The binder covers a mostly helical surface of a MarR family transcriptional regulator, where an exposed phenylalanine lies among polar and charged side chains, and reaches to the end of the target chain.

Target sequence: MIKLKRVYLDAEEEDGFRILVDRLWPRGISKEKAHLDLWLKEIAPSNEARKAFDHVPERFASFAKKYQQELSFEEEKTRAVSELTQLMKEHPVITFVYGAKNEHQNHAVVLKEFIEKEVYK

The binder is a nanobody of 121 residues, which starts as: QWQLVESGGGLVQAGGSLRLSCTASGFTSSNAVMGWYRQTAGNEREWVAFITSDGSPKYADSVEGRFTISRDNAKNTVYLQMNSLKPEDTAVYYCAARISIFFDPSGLIYWGQGTPVTVSS

The two are predicted to dock like this:
């Protein structure tokens, strides 16, 4: 099971294994408060993809396609995906932790959908 | 051992069409994410299109509406139909594949040898 949670919300036992999926450390939060089990920055969108999106809602569809391409065909990201799928075998619940304000249009949503299609086929 | 063999490249006038094929051997193509990249001299490969293991096509913005990716599982082949070609589409086109993580958790990416496409004005 994959959950999504903003890093600024309190960690809960039900979150299971907590993975930060941002490339940069979120502003204004300590490691103690974040309660992360892993920072998997290698799985985050490229700086190119992030800058092209720039949080503009009408660009999200293009961003999602670009990020899905990166997850499929960039070696750094394919290795990170493989590591994540191994963790999913070891942990019944994994939470993708992210900084973005928009809970519906962010890279963690794209990542969750990608992983569910690649692992649960 | 995986092999990807591209075909269908050549010389075409602007506004014309070509159909590229990529036949996979050593694995079932329906178990893979497959796609097309292109490269001009002195530049990195850029993605063009990919088709997920469940058959969902995705396109780079520069080719959307002009190019169509499709899969024929009976022939273990992925196609790229390129219409309304422009001189800017001139490149060596590479087929790429990554077996679904379900079947191969290594995350290795396989590439063909490339097929040249030239679009003359």
């Amino acid at each position: 099971m994959i959950k999504l949670k903003r890093v600024y919300l309190d960690a809960e036992e039900e979150d299971g294994f907590r993975i930060l999926v941002d490339r940069l450390w979120p502003r204004g939060i300590s490691k103690e408060k974040a309660h992360l089990d892993l920072w998997l920055k290698e799985i985050a969108p490229s700086n190119e993809a992030r800058k092209a999106f720039d949080h503009v809602p009408e660009r999200f569809a293009s961003f999602a396609k670009k990020y899905q391409q990166e997850l499929s065909f960039e070696e750094e990201k394919t290795r990170a995906v493989s590591e994540l799928t191994q963790l999913m075998k070891e942990h019944p619940v994994i939470t993708f932790v992210y900084g973005a304000k928009n809970e519906h249009q962010n890279h963690a949503v794209v990542l969750k959908e990608f992983i569910e299609k690649e692992v649960y086929k | 051992q995986w092999q990807l063999v591209e075909s269908g490249g050549g010389l075409v006038q602007a506004g014309g069409s070509l159909r590229l094929s990529c036949t996979a051997s050593g694995f079932t193509s329906s178990n893979a994410v497959m796609g097309w990249y292109r490269q001009t001299a002195g530049n990195e490969r850029e993605w063009v299109a990919f088709i997920t293991s469940d058959g969902s096509p995705k396109y780079a913005d520069s080719v959307e509406g002009r190019f169509t990716i499709s899969r024929d599982n009976a022939k273990n082949t992925v196609y790229l139909q390129m219409n309304s070609l422009k001189p800017e589409d001139t490149a060596v086109y590479y087929c790429a594949a990554r077996i679904s993580i379900f079947f191969d958790p290594s995350g290795l990416i396989y590439w063909g040898q490339g097929t040249p496409v030239t679009v003359s004005s």

Numbering runs sequentially along each chain, not by an antibody scheme. All structures and binding effects here come from computation rather than measurement. Each design is made from the incumbent, the best so far, and compared with it; its changes carry forward only if it becomes the new incumbent.

Briefly: Pro105Lys with Ile109Asp, and binding?

Prediction: The pair impairs it severely. In the binder's CDR3 loop, the Pro105 backbone hydrogen-bonds to target Ser82, while Ile109 rests against target Phe73, Glu74, Glu75 and Thr78. The variant cannot be placed reliably on the target. An aspartate beside two glutamates may be repelled, but either change could be responsible.

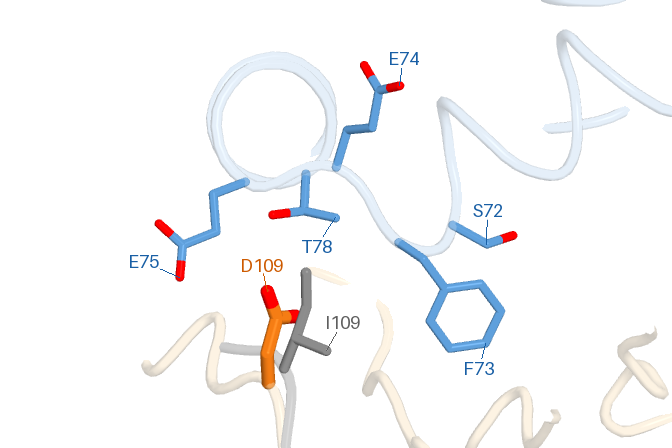
Ile109Asp overlaid on the incumbent's structure, with the old side chain gray, the new one orange and target residues, including Phe73, Glu74 and Glu75, blue. Each close-up shows one of several predicted models, with close polar atoms joined by dashes; the text counts only contacts that most of the models share.

What happens to binding if we go with Ser53Trp and Arg98His?

Prediction: Binding gets much weaker. Ser53 in CDR2 hydrogen-bonds to target Lys121. Arg98 in CDR3 hydrogen-bonds to the backbone of target Ser72 and forms a salt bridge with target Glu118. No dependable complex emerges for the variant. Histidine, shorter and mostly neutral, probably cannot make both links, though the bulky tryptophan may also interfere.

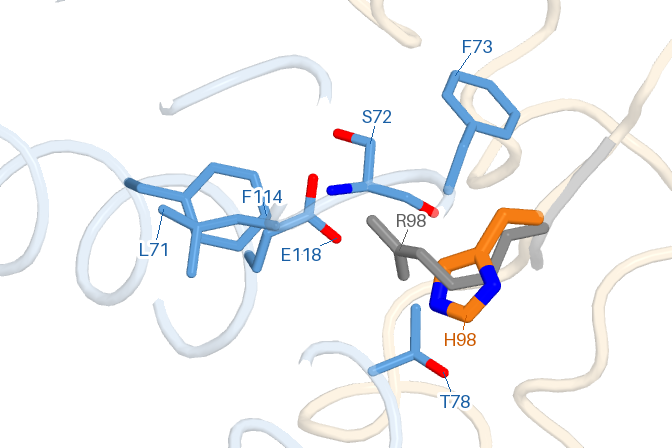
Arg98His overlaid on the incumbent's structure, near target Ser72, Thr78 and Glu118.

How does Ser106Pro alter the way the binder recognises the target?

Prediction: Recognition worsens greatly. Ser106 in CDR3 only grazes target Ser82, and the variant's position on the target is uncertain. So faint a contact does not explain the loss.

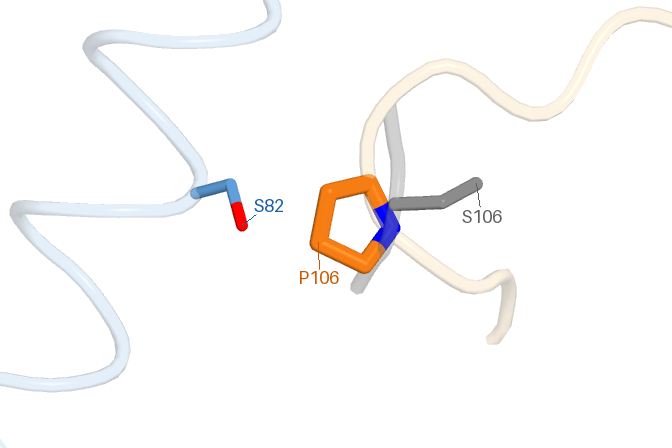
Ser106Pro beside target Ser82.

Does the variant with Tyr59Glu and Ile109Tyr enhance binding to the target?

Prediction: No, it reduces binding sharply. Tyr59 in CDR2 hydrogen-bonds through its backbone to target Lys65, and the binder's Ile109 lies against target Phe73 and its neighbours. The new contacts cannot be read with confidence. Tyrosine may crowd the isoleucine's site, but the two changes are not separated here.

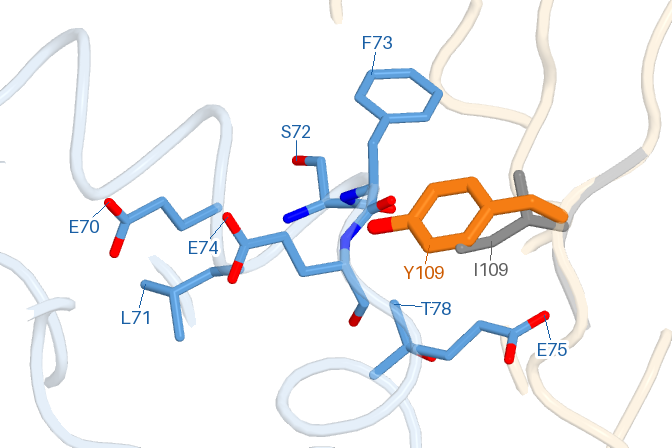
Ile109Tyr overlaid on the incumbent's structure, near target Phe73, Glu74, Glu75 and Thr78.

What is the effect of Ile109Trp on the binder's affinity for the target?

Prediction: Affinity decreases greatly. This change alone leaves the binder without a convincing fit. The likely inference is that the space beside target Phe73, Glu75 and Thr78 accepts a compact branched side chain but not a large ring system.

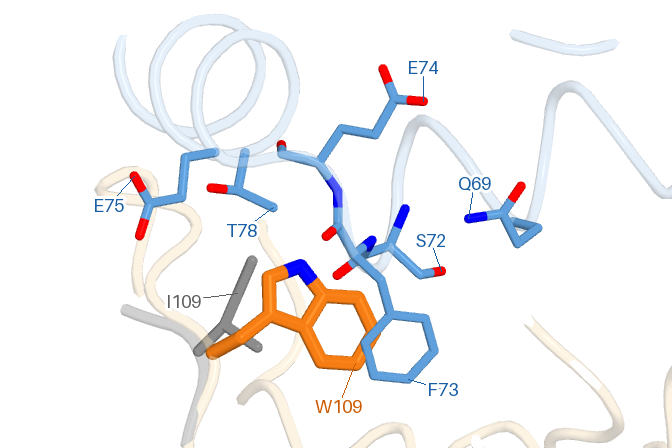
Ile109Trp overlaid on the incumbent's structure, near target Phe73, Glu75 and Thr78.

Briefly: Lys58Asn and binding?

Prediction: The change improves it. At this CDR2 position, lysine and asparagine alike only brush target Lys65 and Gln68, so direct contacts do not account for the gain. Removing a positive charge near the target's lysine may ease repulsion. Lys58Asn is carried forward in the new incumbent.

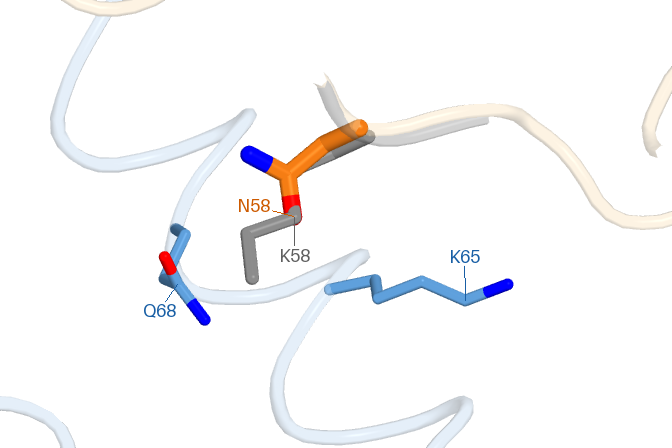
Lys58Asn beside target Lys65 and Gln68.

What happens to binding if we go with Ile109Val?

Prediction: Nothing really; it is roughly unchanged. The incumbent's isoleucine touches target Phe73, Glu74 and Glu75, whereas valine, one carbon smaller, keeps only Phe73. This suggests that the hydrophobic contact with the ring matters most. The incumbent keeps Ile109.

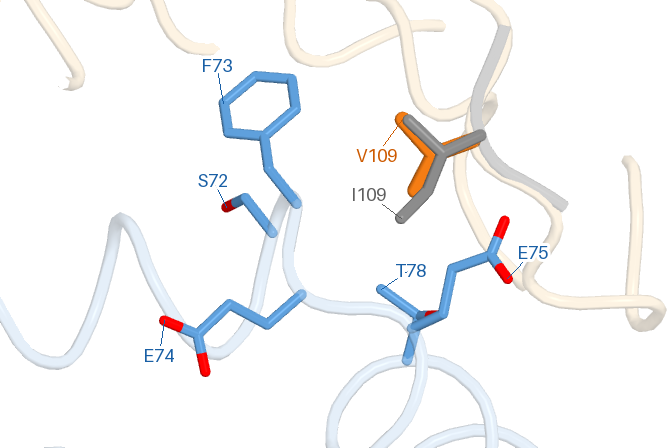
Ile109Val beside target Phe73, Glu74 and Glu75.

How do Ser100Thr and Gly107Tyr, both in CDR3, alter recognition of the target?

Prediction: Recognition worsens. Ser100 hydrogen-bonds to the backbone of target Glu118, while threonine finds no lasting contact. Tyr107 trades glycine's backbone hydrogen bond to target Thr78 for packing against target Thr78, Val81 and Ser82. Elsewhere, the binder's Arg98 loses its hold on the target's Ser72 backbone and Thr78. Target Glu118 gains contacts with binder Val33 and Ser53, but also comes close to the like-charged binder Asp54. The interface seems to shift unfavorably, through either change or both.

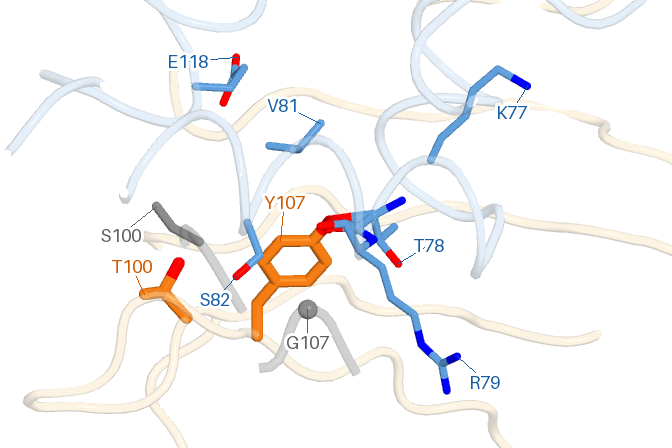
Gly107Tyr and Ser100Thr with target Thr78, Val81, Ser82 and Glu118.

Does the Ala96Tyr variant enhance binding to the target?

Prediction: No, it reduces binding drastically. Ala96, at the base of CDR3, sets its methyl group against target Phe73. With tyrosine there, no trustworthy arrangement appears, plausibly because the new ring takes up space that the target's ring needs.

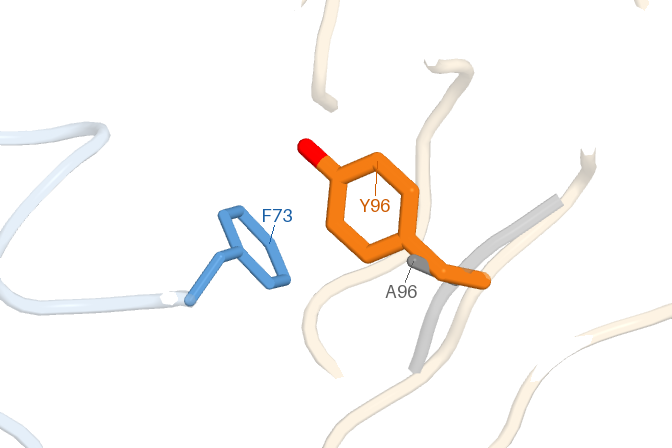
Ala96Tyr beside target Phe73.

What effect does Phe50Ser have on affinity?

Prediction: Affinity decreases. Phe50 in CDR2 lies across target Gln68, Gln69 and Phe73, whereas serine scarcely reaches Phe73. A small polar side chain probably leaves too much of this patch uncovered.

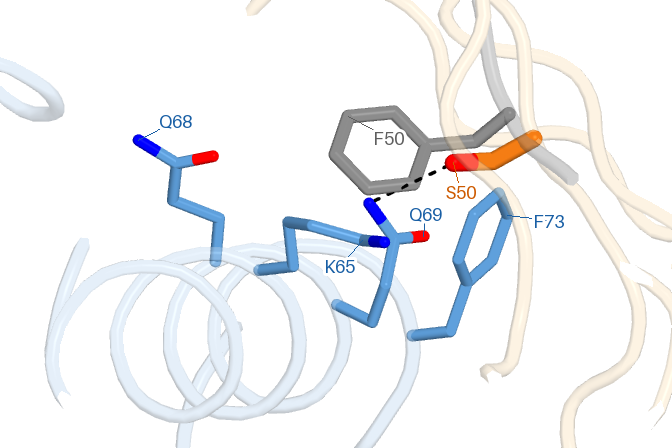
Phe50Ser beside target Gln68, Gln69 and Phe73.

Briefly: Phe50Arg with Arg98Leu, and binding?

Prediction: The pair impairs it heavily. One change puts a charge where the binder's ring met target Phe73; the other removes the charge that paired with target Glu118. Either could be costly, and the modelled complex is too uncertain to show what replaces those contacts.

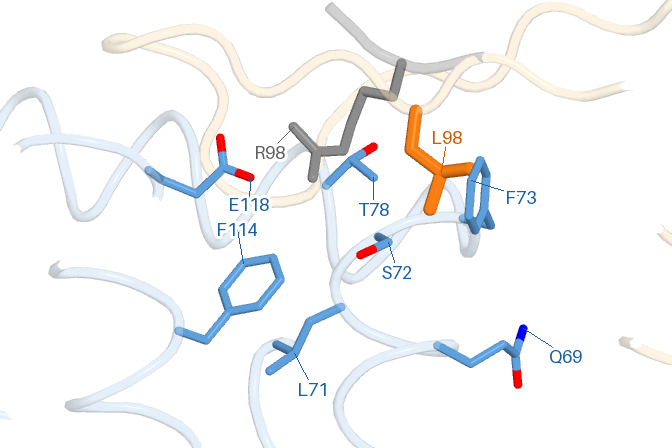
Arg98Leu overlaid on the incumbent's structure, near target Ser72, Thr78 and Glu118.

What happens to binding if we go with Ile101Phe?

Prediction: It improves. In the incumbent, Ile101 of CDR3 touches target Ser82 and Thr85. Phenylalanine instead settles among target Thr78, Val81, Phe114 and Glu118, keeping the backbone hydrogen bond to Glu118. Its ring appears to fill the space between two helices better. Next door, binder Phe102 gains a backbone-to-backbone hydrogen bond with target Glu118 and contact with target Val119, while binder Arg98 adds a hydrogen bond to target Ser72. The incumbent now carries Lys58Asn and Ile101Phe.

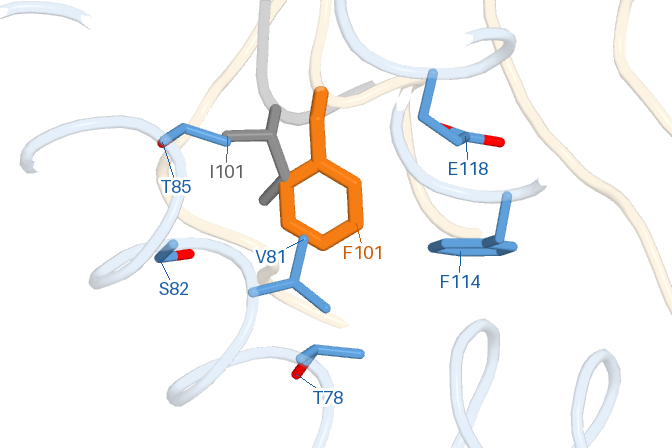
Ile101Phe among target Thr78, Val81, Phe114 and Glu118.

How do Phe102Arg and Ser106Pro alter the way the binder recognises the target?

Prediction: Recognition is about unchanged. Arg102 keeps phenylalanine's contact with target Val119, but not those with target Lys121 and the Glu118 backbone. Pro106 leans on target Ser82, where serine now makes a backbone hydrogen bond. Nearby CDR3 residues lose hydrogen bonds and gain some packing. Proline, so damaging earlier, is tolerated in this company, which suggests that its effect depends on the surrounding sequence. Neither change is kept.

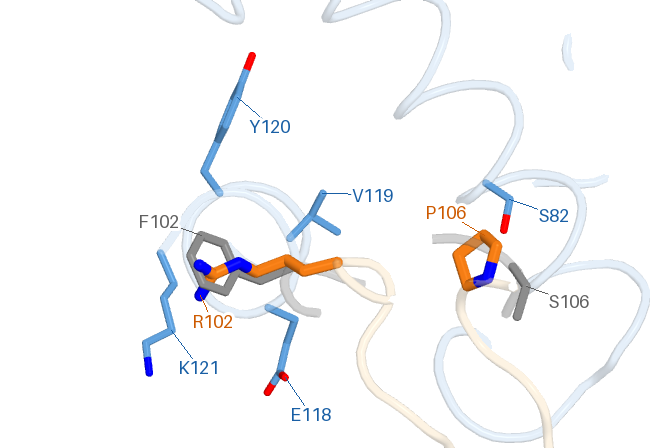
Phe102Arg and Ser106Pro with target Ser82, Glu118, Val119 and Lys121.

Does the Arg98Pro variant enhance binding to the target?

Prediction: No, it reduces binding. Proline touches target Ser72 and Phe73, but gives up arginine's hydrogen bonds to Ser72 and its salt bridge with target Glu118. The salt bridge from binder Asp61 to target Lys65 also disappears. New contacts from Asn31 and Val33 in CDR1 apparently do not repay these polar losses.

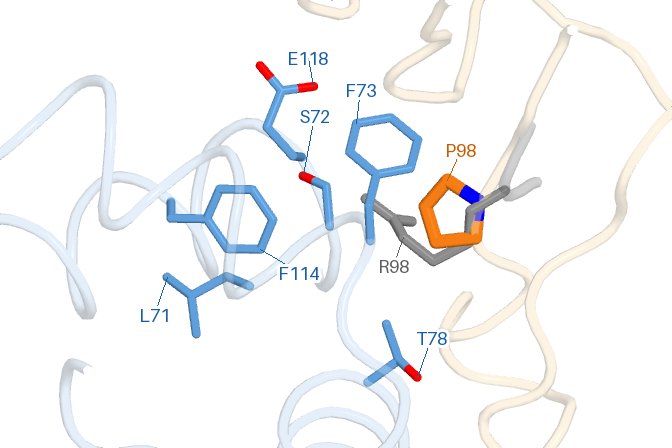
Arg98Pro near target Ser72, Phe73 and Glu118.

What is the combined effect of Phe50Gln and Phe101Tyr on affinity?

Prediction: Affinity decreases. Gln50 still touches target Gln69 and Phe73 but loses Gln68. Tyr101 retains the ring's packing and hydrogen-bonds to the backbone of target Thr78, yet loses the backbone bond to target Glu118. Framework residues Tyr37 and Trp47 also lose some packing. Both changes bring polar groups into packed sites, a possible cost that cannot be assigned to either alone.

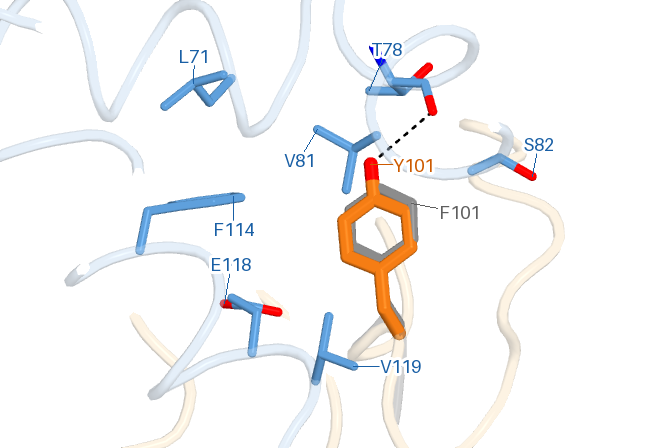
Phe101Tyr among target Thr78, Val81, Phe114 and Glu118.

Briefly: Phe101Leu and binding?

Prediction: The change impairs it greatly. Leucine keeps the contacts with target Thr78 and Val81 and the backbone hydrogen bond to target Glu118, but no longer nestles against the target's Phe114 or Glu118. Hydrophobicity alone seems insufficient; the site appears to reward the reach and flat face of a phenyl ring.

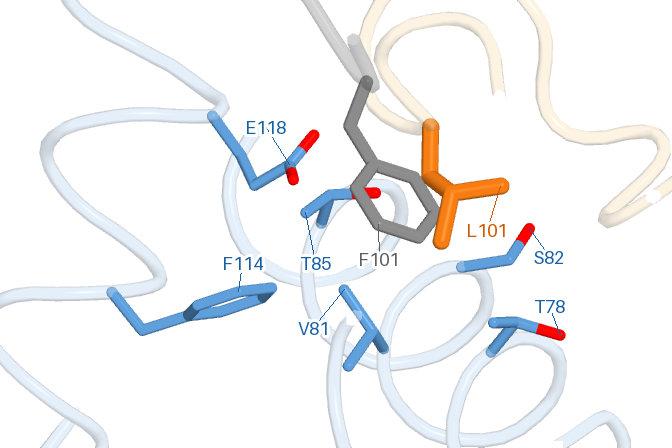
Phe101Leu among target Thr78, Val81, Phe114 and Glu118.

What happens to binding if we go with Phe50Ile and Phe102Arg?

Prediction: It improves. Ile50 gives up target Gln68 but keeps a nonpolar surface against target Gln69 and Phe73. Arg102 preserves the backbone pairing with target Glu118 and the contacts with target Val119 and Lys121, and adds a hydrogen bond to the Lys121 backbone. Binder Asn58 now hydrogen-bonds to the backbone of target Lys65 and binder Trp47 reaches target Lys66, although binder Ser100 loses its bond to target Glu118. Arginine may suit the polar end of the target chain, but neither change is tested alone. Both enter the incumbent.

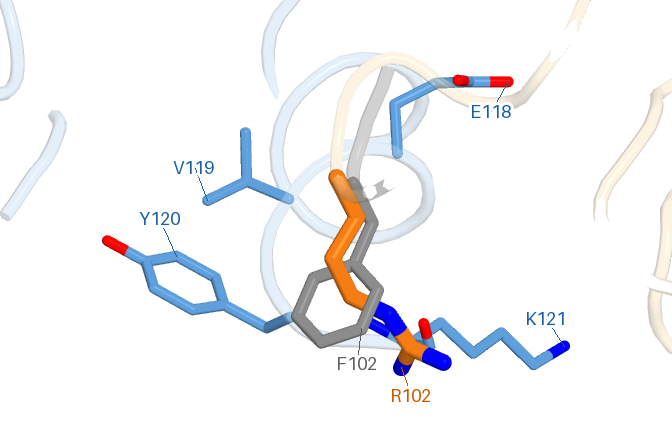
Phe102Arg beside target Glu118, Val119, Tyr120 and Lys121.

The best design overall carries Phe50Ile, Lys58Asn, Ile101Phe and Phe102Arg. It is predicted to bind far better than the start, with a confidently modelled interface.

Final sequence: QWQLVESGGGLVQAGGSLRLSCTASGFTSSNAVMGWYRQTAGNEREWVAIITSDGSPNYADSVEGRFTISRDNAKNTVYLQMNSLKPEDTAVYYCAARISFRFDPSGLIYWGQGTPVTVSS

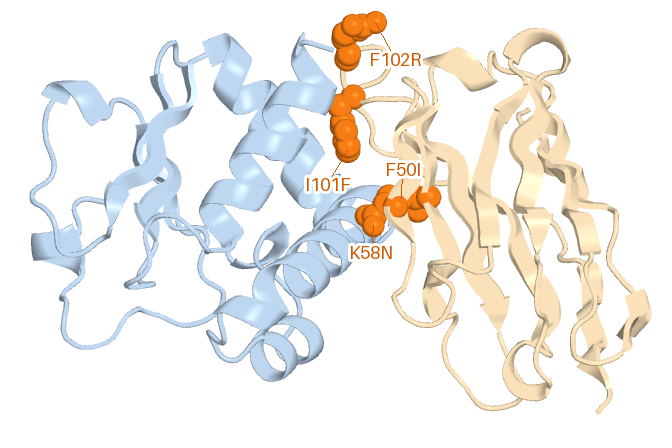
The whole final complex, with the target pale blue, the binder pale orange and the side chains that differ from the start as orange spheres.

What does this target want from a binder? The predictions favor a close, largely nonpolar fit around target Phe73, supplied by binder Val33, Tyr37, Ile50, Ala96 and Ile109. On the binder, that means a small residue at 96, isoleucine or valine at 109, and a substantial hydrophobic side chain at 50. Around target Lys65, they favor neutral asparagine over lysine at binder position 58, alongside packing from the binder's Trp47 and salt bridges from its Asp61 and Glu64.

In CDR3, they favor Arg98 to link target Ser72 and Glu118, and Phe101 to lie between target Val81 and Glu118. Binder Arg102 is favored in combination with Ile50, and the backbones of binder Pro105 and Gly107 hold target Ser82 and Thr78. The predictions argue against large rings at binder positions 96 and 109, serine at 50, leucine at 101 and giving up the arginine at 98, and they make proline at 106 a risk that depends on the rest of the sequence.